Substitutions in a nanobody directed at a YhcH/YjgK/YiaL family protein

The target was a YhcH/YjgK/YiaL family protein: MIFTNLKDELQNKSLSKKIYECIKFTGENDLKKYEPGKYEVPGTEIKMNIDNYNTKSEDKGMWESHLKYLDVQIMLEGQEYIAVNNIHNLEEEERHVENDFLKHKGPELFRVLLKAGDVLVFYPEDVHMPGLQVEKSENVKKVVFKIDVNLL

The starting nanobody, numbered sequentially along its chain, was: AVQLQASGGGFVQPGGSLRLSCAASGFTFPSAIMNWFRQAPGKEREFVSEIMDDGADTYYADSVKGRFTISRDNSKNTVYLQMNSLRAEDTATYYCAKQQELFGSPGGFFYWGQGTQVTVSS

This is the structural model for those sequences.
Amino acid sequence: MIFTNLKDELQNKSLSKKIYECIKFTGENDLKKYEPGKYEVPGTEIKMNIDNYNTKSEDKGMWESHLKYLDVQIMLEGQEYIAVNNIHNLEEEERHVENDFLKHKGPELFRVLLKAGDVLVFYPEDVHMPGLQVEKSENVKKVVFKIDVNLL
Amino acid sequence: AVQLQASGGGFVQPGGSLRLSCAASGFTFPSAIMNWFRQAPGKEREFVSEIMDDGADTYYADSVKGRFTISRDNSKNTVYLQMNSLRAEDTATYYCAKQQELFGSPGGFFYWGQGTQVTVSS
Repeated sequence: MIFTNLKDELQNKSLSKKIYECIKFTGENDLKKYEPGKYEVPGTEIKMNIDNYNTKSEDKGMWESHLKYLDVQIMLEGQEYIAVNNIHNLEEEERHVENDFLKHKGPELFRVLLKAGDVLVFYPEDVHMPGLQVEKSENVKKVVFKIDVNLL
Repeated sequence: AVQLQASGGGFVQPGGSLRLSCAASGFTFPSAIMNWFRQAPGKEREFVSEIMDDGADTYYADSVKGRFTISRDNSKNTVYLQMNSLRAEDTATYYCAKQQELFGSPGGFFYWGQGTQVTVSS
């Protein structure tokens, strides 16, 4: 797991090329103006989702992880908590290989406050429960880049 | 196939009211999270309202809070948007949307219905 910010120039330059391309693309384009949906980053194999949703109470949260793609999550507007644990500490409940999705159960280890401009990178071992409200439900807009782990 | 048919749009004066309806088919409606979005000419489609599958948890864009009410009738596979105290800035095409069953993100992708036009003018 990597936690950084769009403004953290030194750390961002040390990241893998594909991860840095996501950060660079977000800085060069006004992604807040994109409609929610699936996109491709031009000239790359990187996919991205523009998500727009309301944060919710923890009882509606779901533990998820991915097998094929790593996430580069960048908050565009609003804020959320994302709960995190390592895959070795949780119990797998469901496996949907064709959707690149595993569902888990178990305790939270820690959580991250993701605010506009913050960047979180989740590898396949990083189980996460996103979309948690901070004080109350609020609307967020977030980009999620998908990088095939074999292309890192 | 997911089908969403929005209706109930029209012309209305500022301060007036309209009720939009969205008839749904092609999926298990009671388990679906339903949304309204809108798009004014030359602007991006924007979030208006969301209703959870439990029918009680609802969410609104700040611009419509207190004026718009989302509701659902699972027996009719229908979601509604009651729009009160309408303003000129509410003029848009309104879209009913089903949240995609999520693998990998909360609030993921939407299936979009045909829009219905709402025009608020004096």

All structures and binding outcomes described here were computed, and none was measured.

Round 1. F109N, in CDR3 of the nanobody, was predicted to weaken binding. It exchanged an aromatic ring for a small polar amide. Neither the starting design nor the variant could be placed reliably on the target, so no contact explained the difference. The starting design remained the parent, the best design so far and the basis for further substitutions.

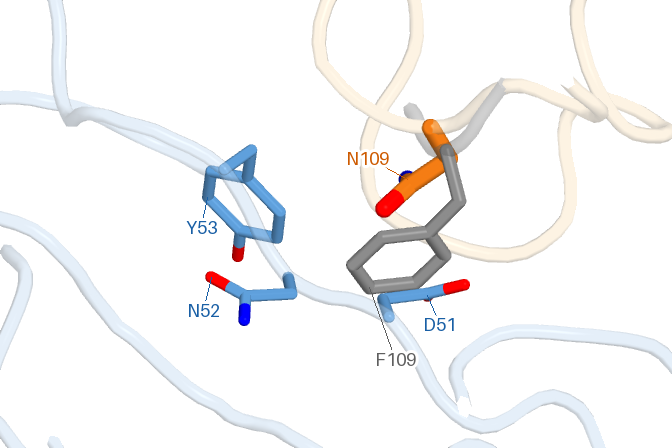
F109N beside target Asp51, Asn52 and Tyr53, with the old side chain in gray, the new one in orange and target residues in blue. In every panel, a dashed line is a polar contact in that particular model; the discussion ignores those that don't recur across predictions.

Round 2. D54K+G108A was disfavored by the calculation. The pair reversed a charge in CDR2 and added a methyl group at a flexible CDR3 glycine. The binding geometry stayed uncertain, and the two effects could not be separated.

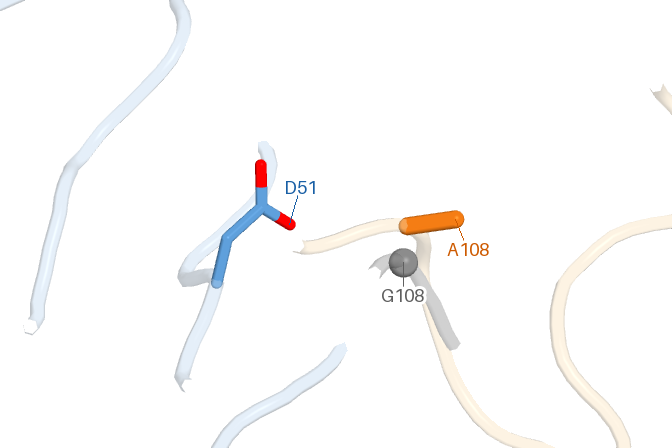
G108A shown with target Asp51.

Round 3. G104M was predicted to be harmful. Methionine added bulk to CDR3 and would allow fewer backbone conformations than glycine, but without a dependable model of the complex, neither could be identified as the cause.

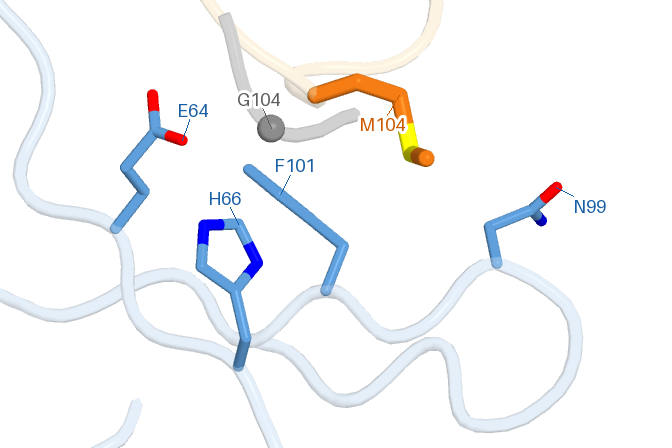
G104M with target Glu64, His66, Asn99 and Phe101.

Round 4. G108N was predicted to weaken binding. Asparagine offered CDR3 both a hydrogen-bond donor and an acceptor, yet the nanobody still had no well-defined position from which to identify partners for them.

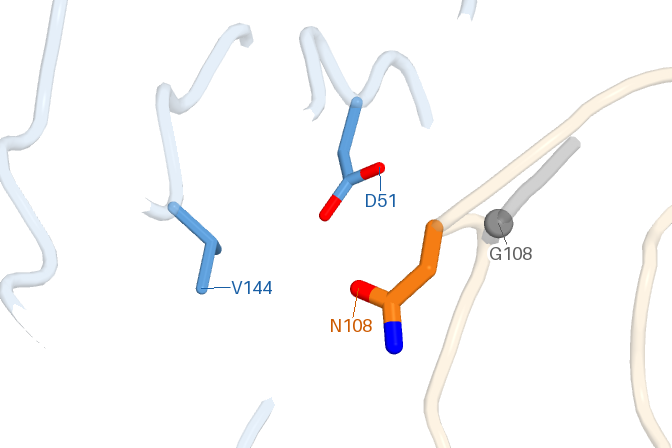
G108N with target Asp51 and Val144.

Round 5. The calculation disfavored E50T+M52Y+P106Y. These substitutions removed an acid from CDR2 and introduced two tyrosines, one in place of a backbone-constraining CDR3 proline. No trustworthy contacts emerged to account for the result.

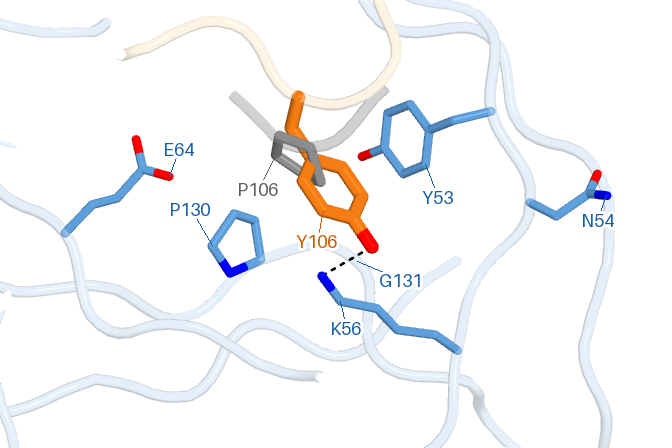
P106Y with target Tyr53, Asn54, Lys56 and Glu64.

Round 6. Y59W+F109Y was predicted to be harmful. Both positions stayed aromatic, with a larger ring system in CDR2 and an added hydroxyl in CDR3. The interface remained too uncertain to interpret.

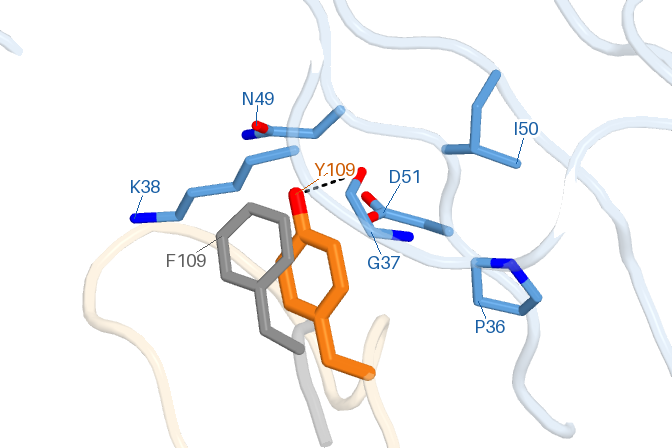
F109Y with target Pro36, Gly37, Lys38 and Asn49.

Round 7. L102D+F103D was disfavored by the calculation. Two adjacent hydrophobic CDR3 residues became carboxylates, which are costly to bury, although no reliable complex showed whether that mattered here. The starting design was still the parent.

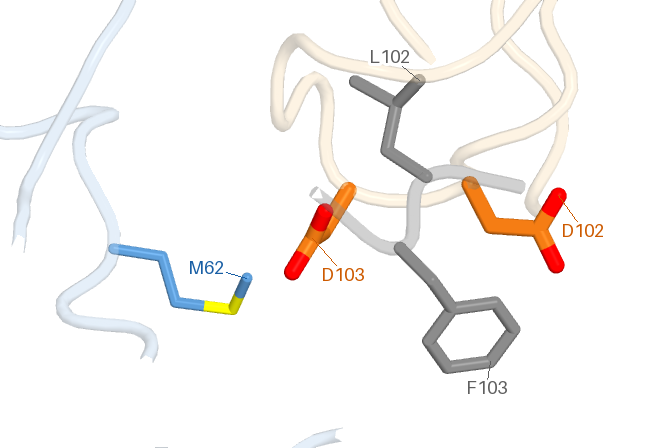
L102D+F103D shown with target Met62.

Round 8. M52E+Q100E+F109N was predicted to strengthen binding, and the variant became the parent. The nanobody now adopted a well-defined position on the target. In CDR2, Glu52 lay against target Lys56 and formed salt bridges with both Lys56 and Lys60, a charge pairing unavailable to methionine. In CDR3, Asn109 rested against target Lys38, while Glu100 had no persistent partner. The salt bridges offered a plausible explanation, particularly as F109N alone had been disfavored in round 1, but M52E was not tested separately and the gain belonged to the combination.

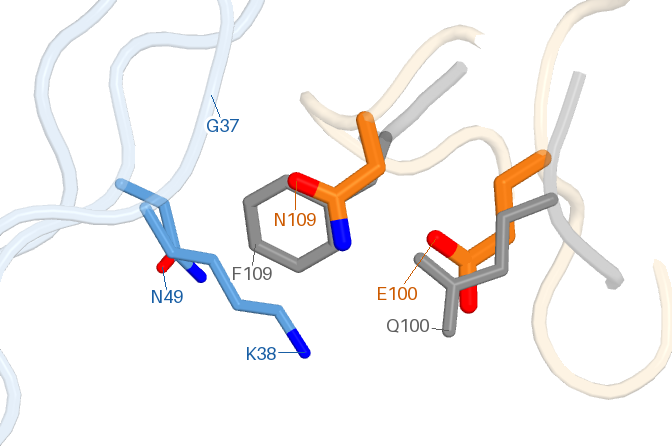
Q100E+F109N with target Gly37, Lys38 and Asn49.

Round 9. L102D+S105Y+N109Y was predicted to weaken binding. In the parent's CDR3, Leu102 had contacted target Asn99 and Phe101, Ser105 had hydrogen-bonded to target Glu64 and touched Phe101, and Asn109 had met target Lys38. The variant could no longer be placed with confidence and was set aside. A charge beside the target's aromatic ring, or crowding by the tyrosines, may have contributed.

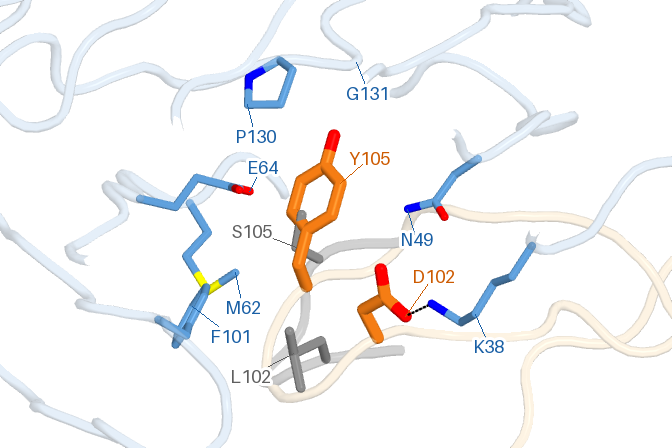
L102D+S105Y with target Lys38, Asn49, Met62, Glu64 and Phe101.

Round 10. S105I was predicted to strengthen binding greatly and was carried forward. This CDR3 position gave up its hydrogen bond to target Glu64, kept its contact with target Phe101 and gained one with target Met62. A branched aliphatic side chain probably suited these two nonpolar neighbors better than a small hydroxyl did. Further along the loop, nanobody Gly108 exchanged a backbone hydrogen bond to target Asp51 for one with the main chain of target Asn52, so an adjustment of the loop may also have helped.

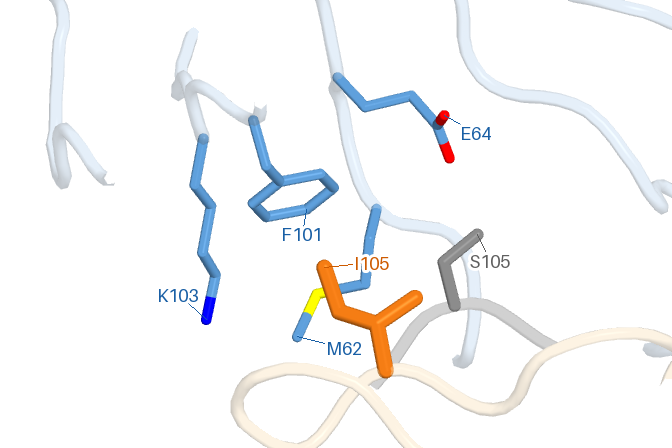
S105I with target Met62, Glu64, Phe101 and Lys103.

Round 11. Y59S+F103N+G108M was strongly disfavored by the calculation. In the parent, Tyr59 of CDR2 had lain across target Asn54, Lys56 and Ser137, and Phe103 of CDR3 against target His96, Asn99 and Phe101. Nanobody Gly108 had supplied the main-chain bond to target Asn52. The variant had no reliable binding geometry, perhaps because it lost two broad aromatic surfaces while adding bulk where the backbones came close.

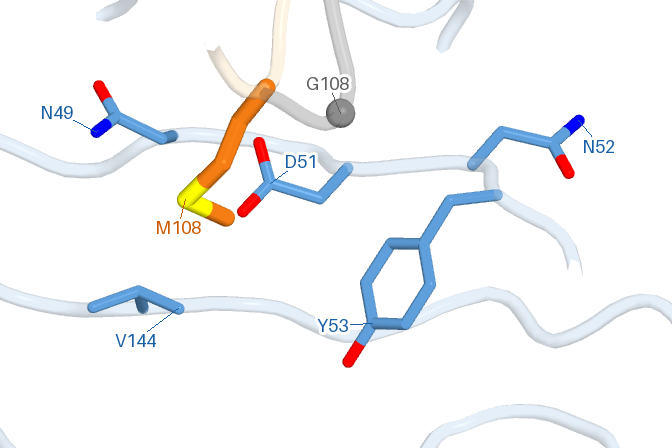
G108M, overlaid on the parent's pose, with target Asn49, Asp51, Asn52 and Tyr53.

Round 12. Y59D+G108D was predicted to be very harmful. It removed the same CDR2 ring and altered the same backbone-bonded glycine, and the modelled interface again became uncertain. An aspartate at nanobody position 108 might have been repelled by target Asp51, but this could not be distinguished from the loss of tyrosine packing.

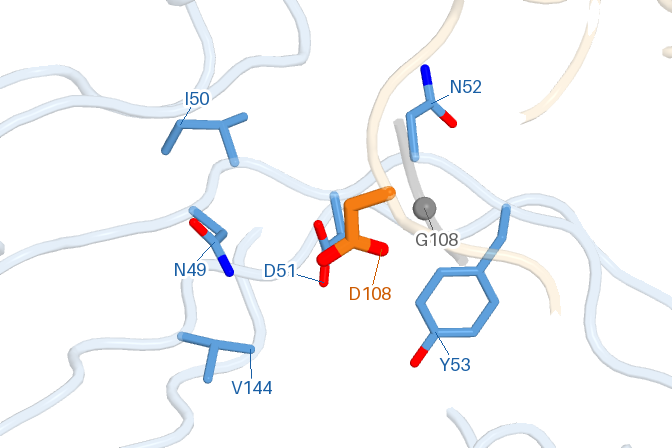
G108D, overlaid on the parent's pose, with target Asn49, Ile50, Asp51 and Asn52.

Round 13. E50D+Q99G+F103M was predicted to weaken binding sharply. The parent's Glu50, in CDR2, had made a hydrogen bond to target Asn54 and a salt bridge with target Lys56. In CDR3, Gln99 had only grazed target Tyr53, whereas Phe103 had met target His96, Asn99 and Phe101. The variant yielded no dependable complex. Aspartate's shorter reach, glycine's flexibility and the missing ring were all possible causes.

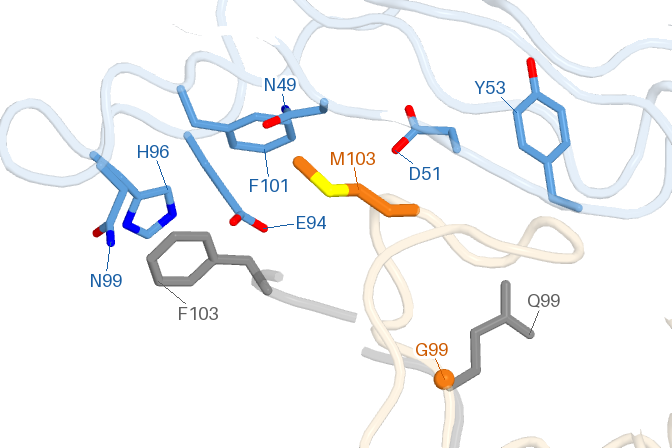
Q99G+F103M, overlaid on the parent's pose, with target Tyr53, His96, Asn99 and Phe101.

Round 14. The calculation disfavored I33T, leaving the round 10 design as the parent. Ile33 in CDR1 had brushed target Lys56, and the smaller, more polar threonine made no lasting contact. Elsewhere, nanobody Gly108 lost its main-chain bond to target Asn52, and framework Glu44 came near the like-charged target Glu77. Nanobody Asn109 traded packing against target Gly37 for a hydrogen bond to the backbone of target Lys38. These indirect shifts may have mattered more than the slight contact lost in CDR1.

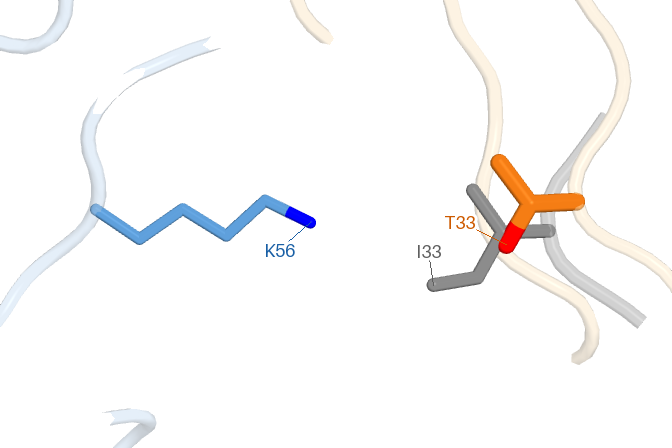
I33T shown with target Lys56.

Round 15. I33T+G108S was predicted to be helpful, and both substitutions were kept. Thr33 again lacked a steady partner. Whereas Gly108 had bonded to the backbone of target Asn52, Ser108 bonded to that of target Gly37, fitted against target Gly37, Lys38 and Asn49, and hydrogen-bonded to target Asp51. Nanobody Gln99 now engaged the backbone of target Asn52, and Pro106 met target Tyr53. In exchange, nanobody Glu100 lost a salt bridge that it made with target Lys38 in the parent, while Leu102 and Asn109 lost contact with target Phe101 and Gly37, respectively. Because I33T alone had been disfavored in the same parent, the gain pointed to G108S, at least alongside Thr33. Serine was probably small enough to fit while adding a useful hydroxyl.

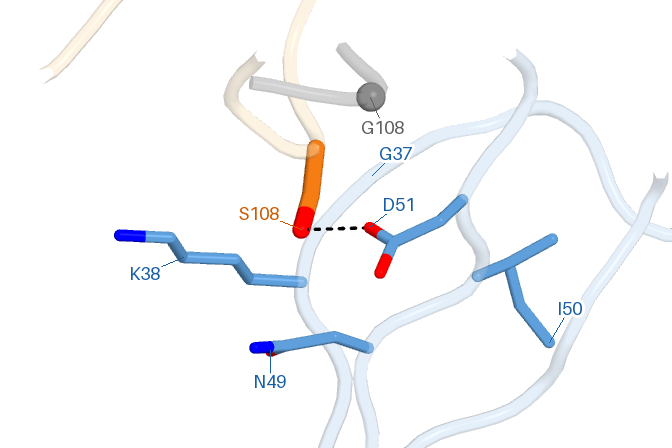
G108S with target Gly37, Lys38, Asn49, Ile50 and Asp51.

The best design overall was that of round 15, which carried I33T+M52E+Q100E+S105I+G108S+F109N. Its interface was modelled with confidence, and it was predicted to bind far more strongly than the starting nanobody.

Its sequence was: AVQLQASGGGFVQPGGSLRLSCAASGFTFPSATMNWFRQAPGKEREFVSEIEDDGADTYYADSVKGRFTISRDNSKNTVYLQMNSLRAEDTATYYCAKQEELFGIPGSNFYWGQGTQVTVSS

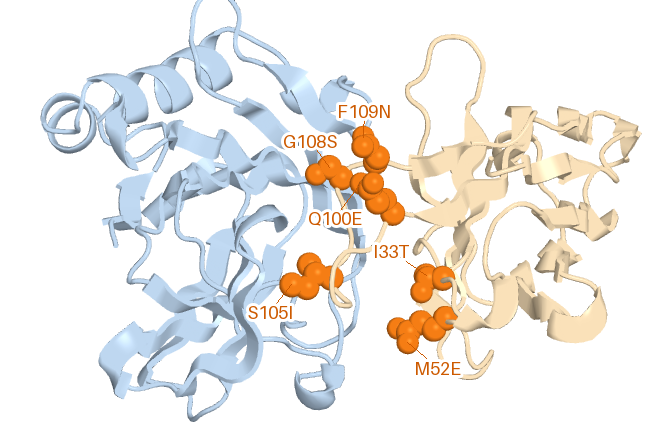
The final complex, with the target in pale blue, the nanobody in pale orange and side chains that differ from the start as orange spheres.

Taken together, the predictions favored an acidic CDR2 facing target Lys56 and Lys60, with nanobody Glu50, Glu52 and Asp57 supplying salt bridges and Tyr59 packing alongside. In CDR3 they favored hydrophobic side chains around target Met62, His96, Asn99 and Phe101. The clearest evidence was for Ile105, since Leu102 and Phe103 were changed only in combination. At nanobody position 108, a small hydrogen-bonding serine suited the surface around target Gly37 and Asp51. The framework also contributed, with Phe37 against target Asn52, Phe47 against target Asn54 and Asn139, and Arg45 paired with target Glu35, although these positions were never varied.

The predictions argued against combinations that removed the rings at nanobody positions 59 and 103, replaced Glu50, or put aspartate at positions 102 and 103. Variants with tyrosine at position 105, or with alanine, asparagine, methionine or aspartate at 108, were also disfavored. Most of these carried several substitutions, and some came from a parent without a defined interface, so they gave grounds for caution rather than firm rules for single residues.